Mutating a nanobody against a DUF4286 family protein

The target is a DUF4286 family protein from a Betaproteobacteria bacterium: MKEPKFFLVVRFWIAPGGAQQVMKWLEGGHIQEVMRQPGFISVRRLKLPEEDATGGWSAHCMLYGIESRAHYEQYLANQQLHAKFSKEREPFATKLRIERFAGEVDFSL

The starting nanobody, with residues numbered sequentially along each chain: EVQLVESGGGLVQTGDSLRLSCAASGSIYGGYEMAWFRQAPGKQRELVARVYFDGTTKYADFAKVRFTISRDTAKQTVYLQMSSLRPEDTAVYYCAVFSPRGDYWGQGTQVTVSS

Co-folded model of the target and the binder:
């Protein structure tokens, strides 16, 4: 039984007309490939309320639970993997905005 | 926090050249790619040129002959040399960086090419 000690948070926004393409890429292989990386334990996707929705961009968040900070650093260091993801996103790069942050769990109940 | 600052835009005449620069403040972790996009009024943002982590490049068809992307890895800076500018090149030009920790976009620099 493993509980995540570290989280990667990926906020992303999808432009009008981009949702089907982005979600097909995410659900059709990308998320699964991330979850195969060492130490990735759990994933949740949230749909977020967003005040900028007047432009039609939808807001979302991925929560990746990771076993340790070391596993997160190993993931970050995998340059070939990130280059692959970047090339895969290229056809819809202008319809997708991504912000990422991560942190160590310092409190749980 | 990484911030991108574009410079080099302005008003020029048809046939002129311009060099755009974009520097990242703060260290970008890991392998990253840098790119230029542009957006004319009423149009969608489109790729102009991209330099991948391994140094290879990609250009939009309209840019292949007249524009050259380059980078200075030590300064975390990307350049776009634009030659033989035409009125249809008028747009806001945006710098972008794609990295494992995040994707970053500049505020844009205006390029206006008069007849």
């Amino acid at each position: 039984m493993k509980e995540p000690k570290f989280f990667l948070v990926v906020r992303f926004w999808i432009a009008p007309g981009g949702a089907q393409q982005v979600m097909k890429w995410l659900e059709g292989g990308h998320i699964q490939e991330v979850m195969r990386q060492p130490g990735f334990i759990s994933v949740r996707r949230l749909k977020l309320p967003e005040e900028d929705a007047t432009g039609g961009w939808s807001a979302h968040c991925m929560l990746y639970g990771i076993e340790s900070r070391a596993h997160y650093e190993q993931y970050l260091a995998n340059q070939q993997l990130h280059a692959k993801f970047s090339k895969e996103r290229e056809p819809f790069a202008t319809k997708l905005r991504i912000e990422r942050f991560a942190g160590e769990v310092d409190f749980s109940l | 926090e990484v911030q991108l600052v574009e410079s080099g835009g302005g008003l020029v005449q048809t046939g002129d050249s311009l060099r755009l620069s974009c520097a990242a403040s703060g260290s970008i972790y890991g392998g990253y790619e840098m790119a230029w996009f542009r957006q004319a009024p009423g149009k969608q943002r489109e790729l102009v040129a991209r330099v991948y982590f391994d140094g290879t490049t990609k250009y939009a068809d309209f840019a292949k002959v007249r524009f050259t992307i380059s980078r200075d890895t030590a300064k975390q800076t990307v350049y776009l040399q634009m030659s033989s500018l035409r009125p249809e090149d008028t747009a806001v030009y945006y710098c972008a960086v794609f990295s494992p920790r995040g994707d970053y976009w500049g505020q844009g620099t205006q390029v206006t090419v008069s007849s």

All structures and effects here come from computational prediction, and none has been confirmed by experiment.

What happens when the binder's CDR2 receives Y52→D? The variant is predicted to bind worse, so the starting design remains the parent sequence. Y52 rests against target K87 and hydrogen bonds to target E90. Aspartate gives up the ring and brings a negative charge toward that glutamate, a plausible source of repulsion, though the model cannot place the variant reliably.

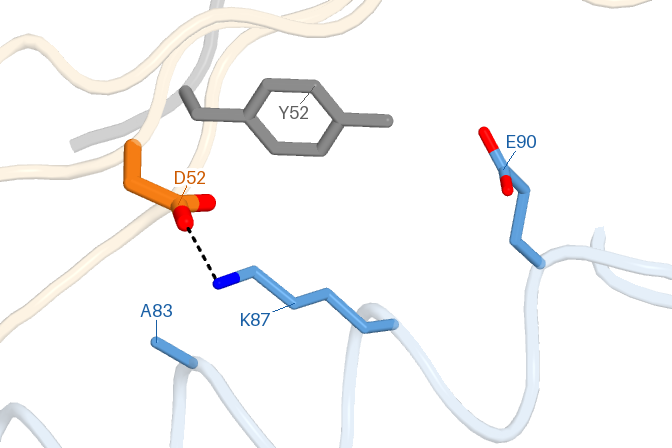
Y52→D near target A83, K87 and E90, with the old side chain gray, the new one orange and target residues blue. In every panel, a dashed line is a polar contact in that particular model; the text follows the consensus of the predictions, so the two can differ.

How does the binder fare with F53→T in CDR2 plus R101→W and D103→W in CDR3? The set is computed to be unfavorable and is dropped. In the parent sequence, F53 leans on target Q79, R101 lies against target L76, and D103 forms a salt bridge with target R89. Tryptophan cannot supply that charge pairing, but with three mutations and an uncertain pose, no single one can be blamed.

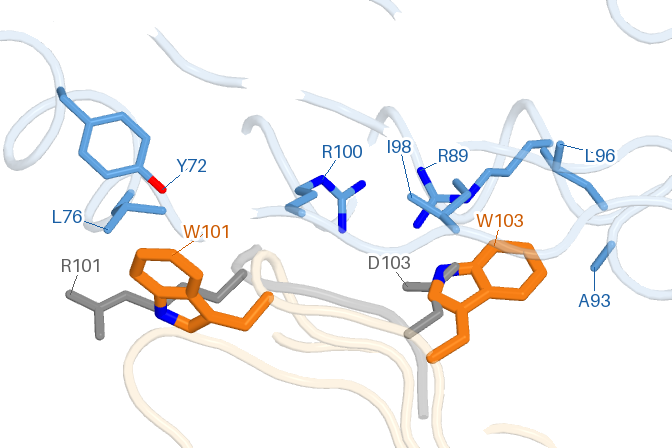
R101→W and D103→W, with target residues including L76, R89 and I98.

Suppose CDR3 takes G102→L instead: what follows? This mutation is predicted to diminish binding and is not kept. G102 only grazes target R100, and the leucine variant has no dependable pose. Glycine allows backbone angles that other residues resist, so the loop may need its flexibility or small size here.

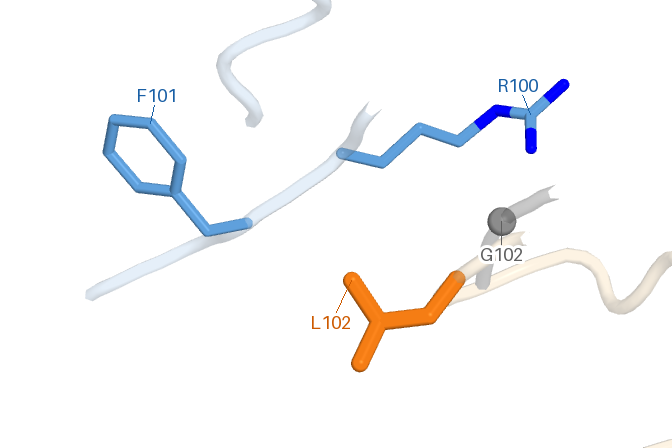
G102→L beside target R100 and F101.

What does R101→T do on its own in CDR3? The variant is predicted to bind worse, and arginine stays. The long arginine side chain offers a nonpolar stem for target L76 to lie against. Short, branched threonine may fail to reach, although its placement is too uncertain to confirm that.

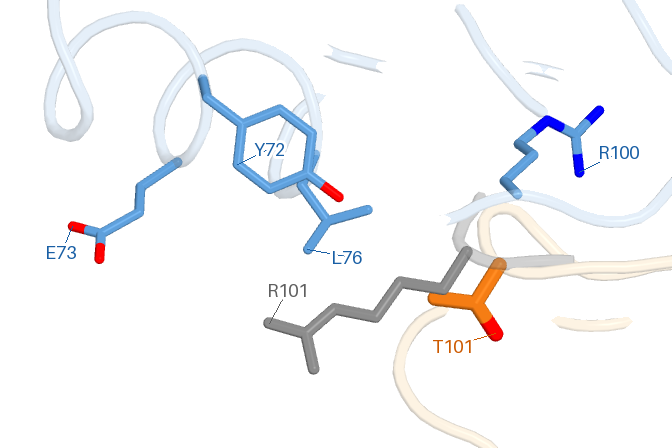
R101→T near target Y72, E73, L76 and R100.

And what of Y52→K in CDR2 combined with R101→F and D103→N in CDR3? Together they are computed to be unfavorable, leaving the parent sequence unchanged. Lysine could in principle pair with target E90, and phenylalanine could cover target L76, while neutral asparagine forfeits the salt bridge to target R89. No convincing complex emerges, so the merits of each remain unresolved.

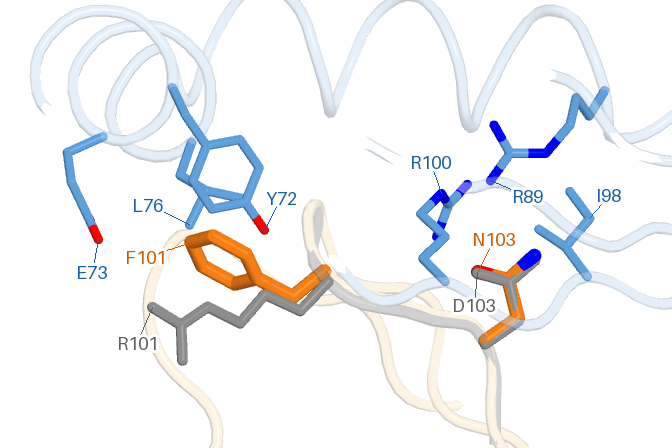
R101→F and D103→N, laid onto the earlier design's pose, near target L76, R89 and R100.

Does it matter if CDR1 receives E33→D, which keeps the charge and removes one carbon? It is predicted to boost binding, and D33 enters the parent sequence. E33 hydrogen bonds to target S86, whereas D33 hardly reaches it in this model. The contacts therefore do not explain the gain; perhaps the shorter acid is easier to accommodate.

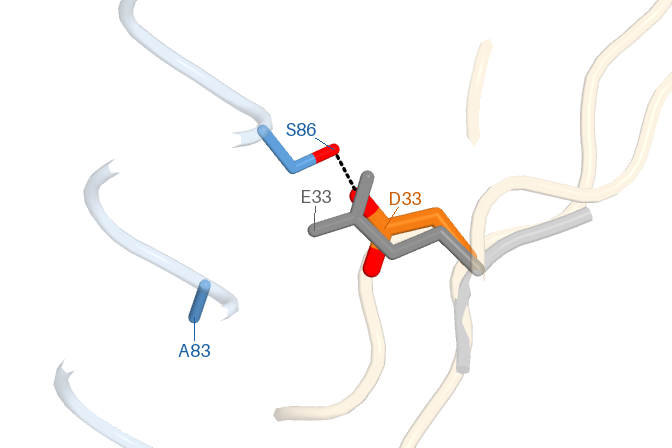
E33→D beside target A83 and S86.

What about Y52→R in CDR2? The variant is predicted to bind better, and R52 is carried forward with D33. Tyrosine's contacts with target K87 and E90 give way to a salt bridge with E90. Elsewhere, binder K58 loses its own bridge to E90, binder D103 loses its bridge to target R89, and binder D33 now sits near the like charge of E90. The gain despite these costs suggests that position 52 is a good place from which to meet that glutamate with a positive charge.

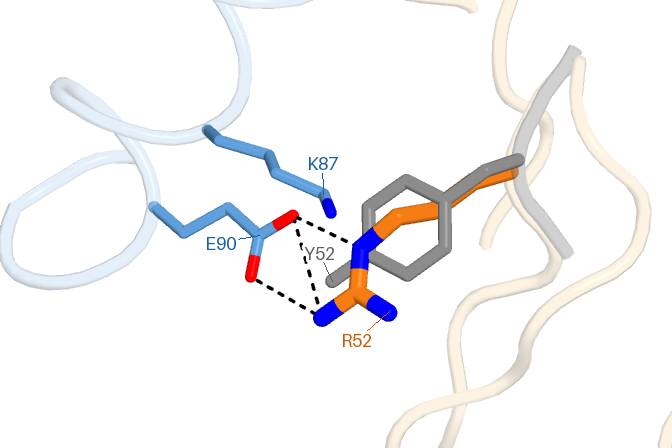
Y52→R with target K87 and E90.

How does CDR3 respond to P100→L? This mutation is predicted to diminish binding sharply, so proline is retained. Binder P100 sits against target H82, and its ring restricts the backbone. Leucine is also nonpolar but larger and more flexible, and the variant finds no settled pose. With these neighbors, the loop may lose its shape without gaining anything in return.

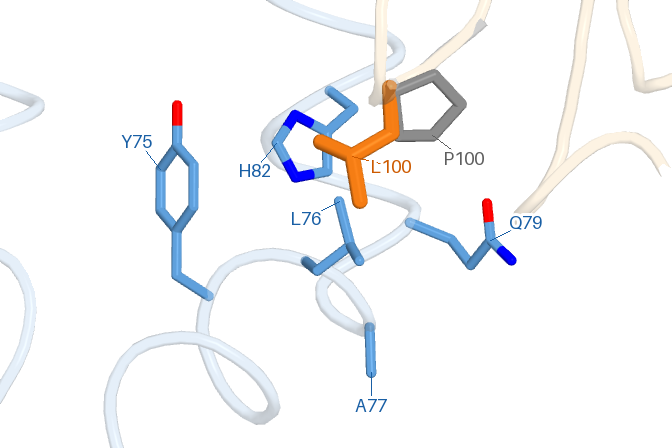
P100→L, laid onto the earlier design's pose, near target L76, Q79 and H82.

What if the charge in CDR3 is reversed by R101→E? The result is computed to be strongly unfavorable, and the mutation is discarded. The contact between binder R101 and target L76 is at stake again, with no trustworthy pose to show what replaces it. Like threonine, glutamate is shorter than arginine and lacks its positive charge; either difference could matter.

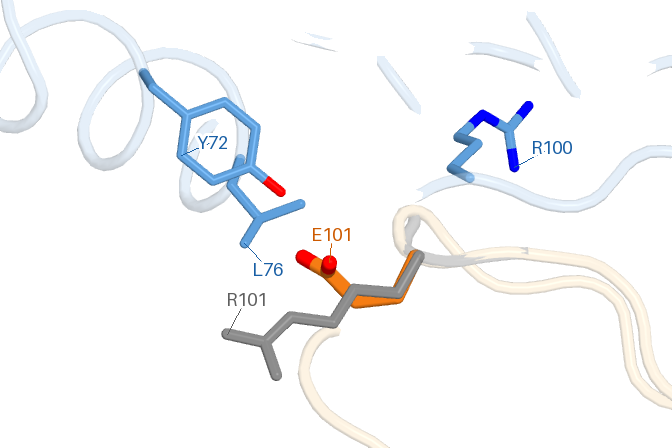
R101→E, laid onto the earlier design's pose, near target Y72, L76 and R100.

Where do G30→S and G31→L in CDR1 lead when joined by R52→V in CDR2? This variant is predicted to bind far worse and is set aside. Both glycines merely brush target Q79, while R52 supplies a salt bridge to target E90 that valine cannot make. Losing it is a reasonable suspect, but the pose is unreliable and the CDR1 mutations may contribute.

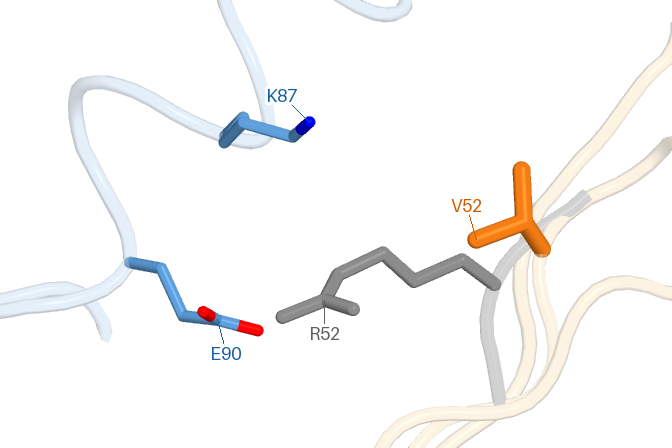
R52→V with target K87 and E90.

What, then, is the effect of R52→E alone? It is predicted to diminish binding greatly, and R52 stays. Although the variant cannot be placed with confidence, the chemistry is suggestive: a partner for target E90 becomes a like charge. Both acids tried here fare poorly, which suggests that E90 matters more to this position than the nearby positive target K87.

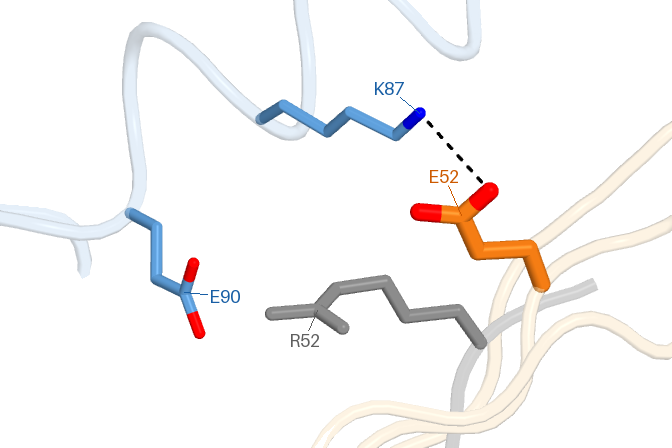
R52→E with target K87 and E90.

What comes of mutating all three loops, with G31→I in CDR1, F53→Y in CDR2 and P100→L in CDR3? The combination is predicted to bind far better, and all three join the parent sequence. Where G31 scarcely met target Q79, I31 lies against Q79, H82 and A83, covering a stretch of helix. Y53 trades phenylalanine's by now faint touch on Q79 for contact with A83. Binder L100 keeps the contact with H82 and adds a backbone hydrogen bond to target R100.

The rest of CDR3 adjusts too. Binder R101 leaves target L76 and bonds backbone to backbone with target R100, while binder D103 settles against target R97 and I98, suggesting a loop that now runs along the target's strand. Since P100→L alone is computed to be strongly unfavorable, its effect evidently depends on its companions, and no one mutation can take the credit.

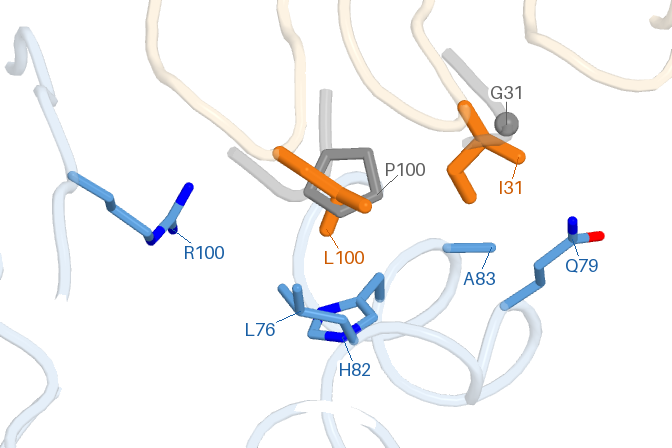
P100→L and G31→I with target L76, Q79, H82, A83 and R100.

How about I31→G and D33→E in CDR1, along with R101→V in CDR3? The set is computed to be highly unfavorable and goes no further. Glycine removes the side chain covering target Q79, H82 and A83. D33, which now hydrogen bonds to target S86, becomes a longer acid near target E90, and valine might disturb the backbone pairing with target R100. Without a credible pose, these possible costs cannot be separated.

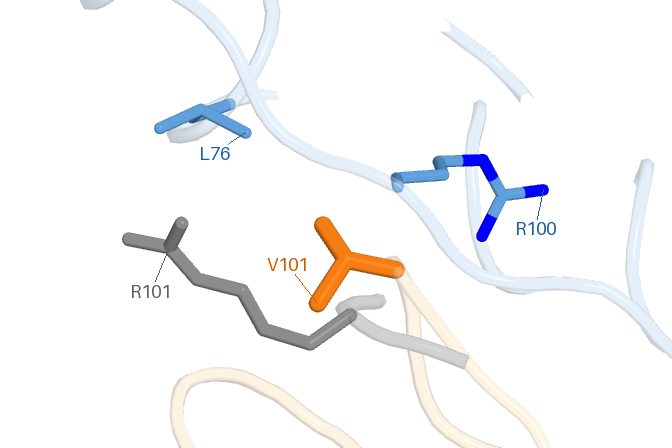
R101→V, laid onto the earlier design's pose, near target L76 and R100.

Does T56→S in CDR2 make a difference? Predicted binding is essentially unchanged, and the parent sequence keeps threonine. Neither residue holds a lasting contact with the target, so removing a methyl group here presumably has little to disturb.

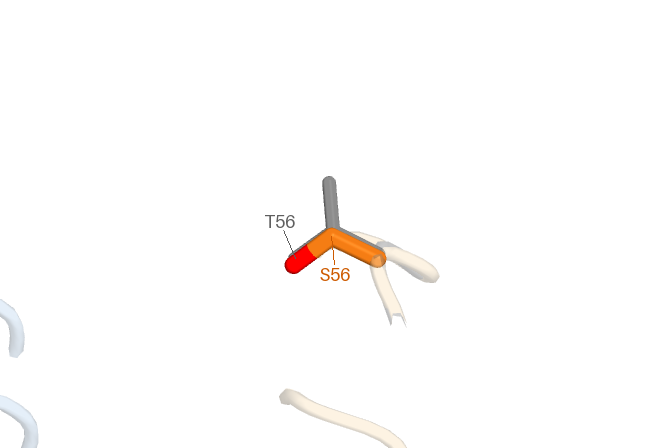
T56→S, with no target residue close enough to be drawn.

What does L100→G do in CDR3? The variant is predicted to bind much worse, so leucine remains. Binder L100 contacts target H82 and makes a backbone hydrogen bond to target R100. Glycine could still form such a bond, but it has no side chain to offer H82 and loosens the loop. Either change might explain why no stable placement is found.

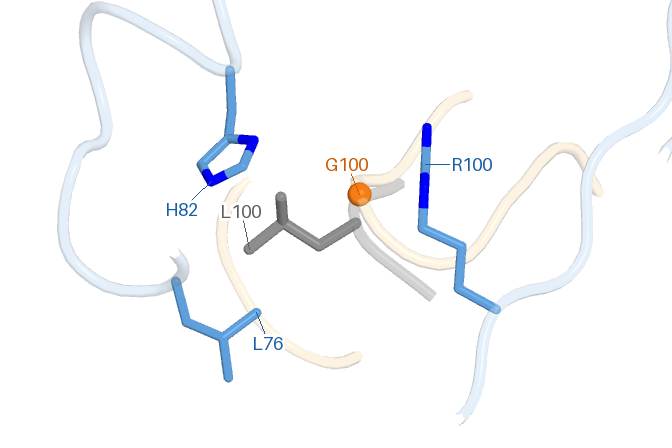
L100→G, laid onto the earlier design's pose, near target L76, H82 and R100.

What results from R52→Y in CDR2 with R101→G and D103→Q in CDR3? The trio is predicted to diminish binding substantially and is not adopted. Y52 makes a hydrogen bond to target E90 in place of the salt bridge, while binder G101 preserves the backbone pairing with target R100. Q103 keeps its contact and backbone pairing with target I98, loses R97, and bonds to the backbone of target A93 and L96. Even the like-charge encounters of binder R52 with target K87, and binder D33 with E90, disappear. The lost salt bridge fits the earlier comparison of tyrosine and arginine, though the CDR3 mutations may share the cost.

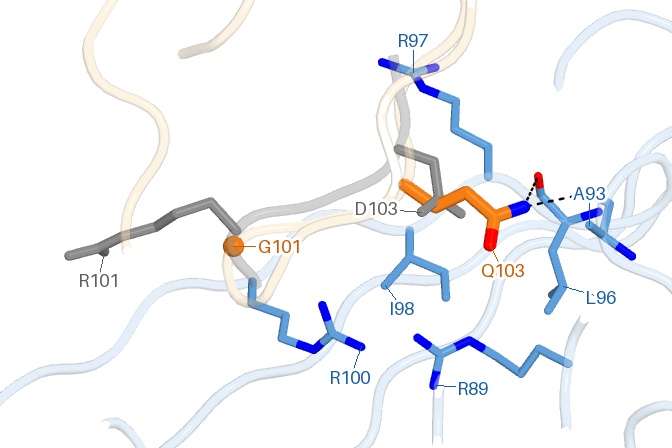
D103→Q and R101→G, with target residues including A93, L96, R97, I98 and R100.

The best design overall carries G31→I, E33→D, Y52→R, F53→Y and P100→L. It has a confidently modelled interface and is predicted to bind far better than the start.

Its sequence is: EVQLVESGGGLVQTGDSLRLSCAASGSIYGIYDMAWFRQAPGKQRELVARVRYDGTTKYADFAKVRFTISRDTAKQTVYLQMSSLRPEDTAVYYCAVFSLRGDYWGQGTQVTVSS

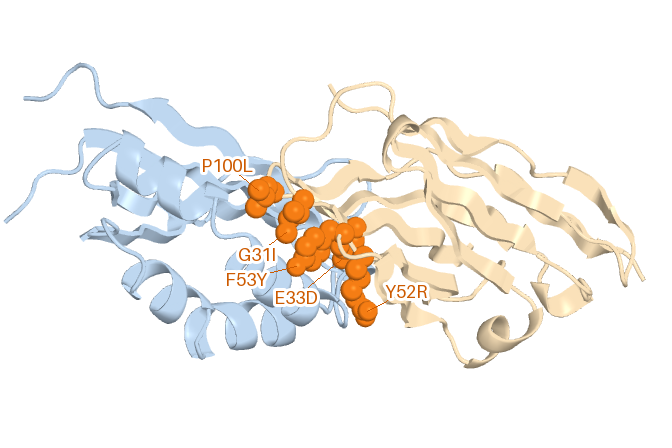
The final complex, with the target pale blue, the binder pale orange and side chains that differ from the start as orange spheres.

So what does this target want from a binder? Along its helical surface, the predictions favor nonpolar and aromatic cover, with binder I31, Y53 and L100 together meeting target Q79, H82 and A83. Binder Y29 on target L76, F98 on A93, and framework F37 and R45 on T94 extend that cover, though those positions go untested. Around target S86 and E90, the predictions favor a short acid at binder position 33 and arginine at 52, alongside binder R50, which also pairs with E90. At the target's strand, they favor a CDR3 whose residues 99 to 101 and 103 hydrogen bond through the backbone with target R100 and I98.

The predictions argue against acids at binder position 52, glycine at 100, and leucine at 100 without its accompanying mutations. In the earlier designs, they also disfavor leucine at 102 and threonine or glutamate at 101. Above all, they favor judging neighboring loops together, because a mutation computed to be unfavorable alone can belong to the best combination.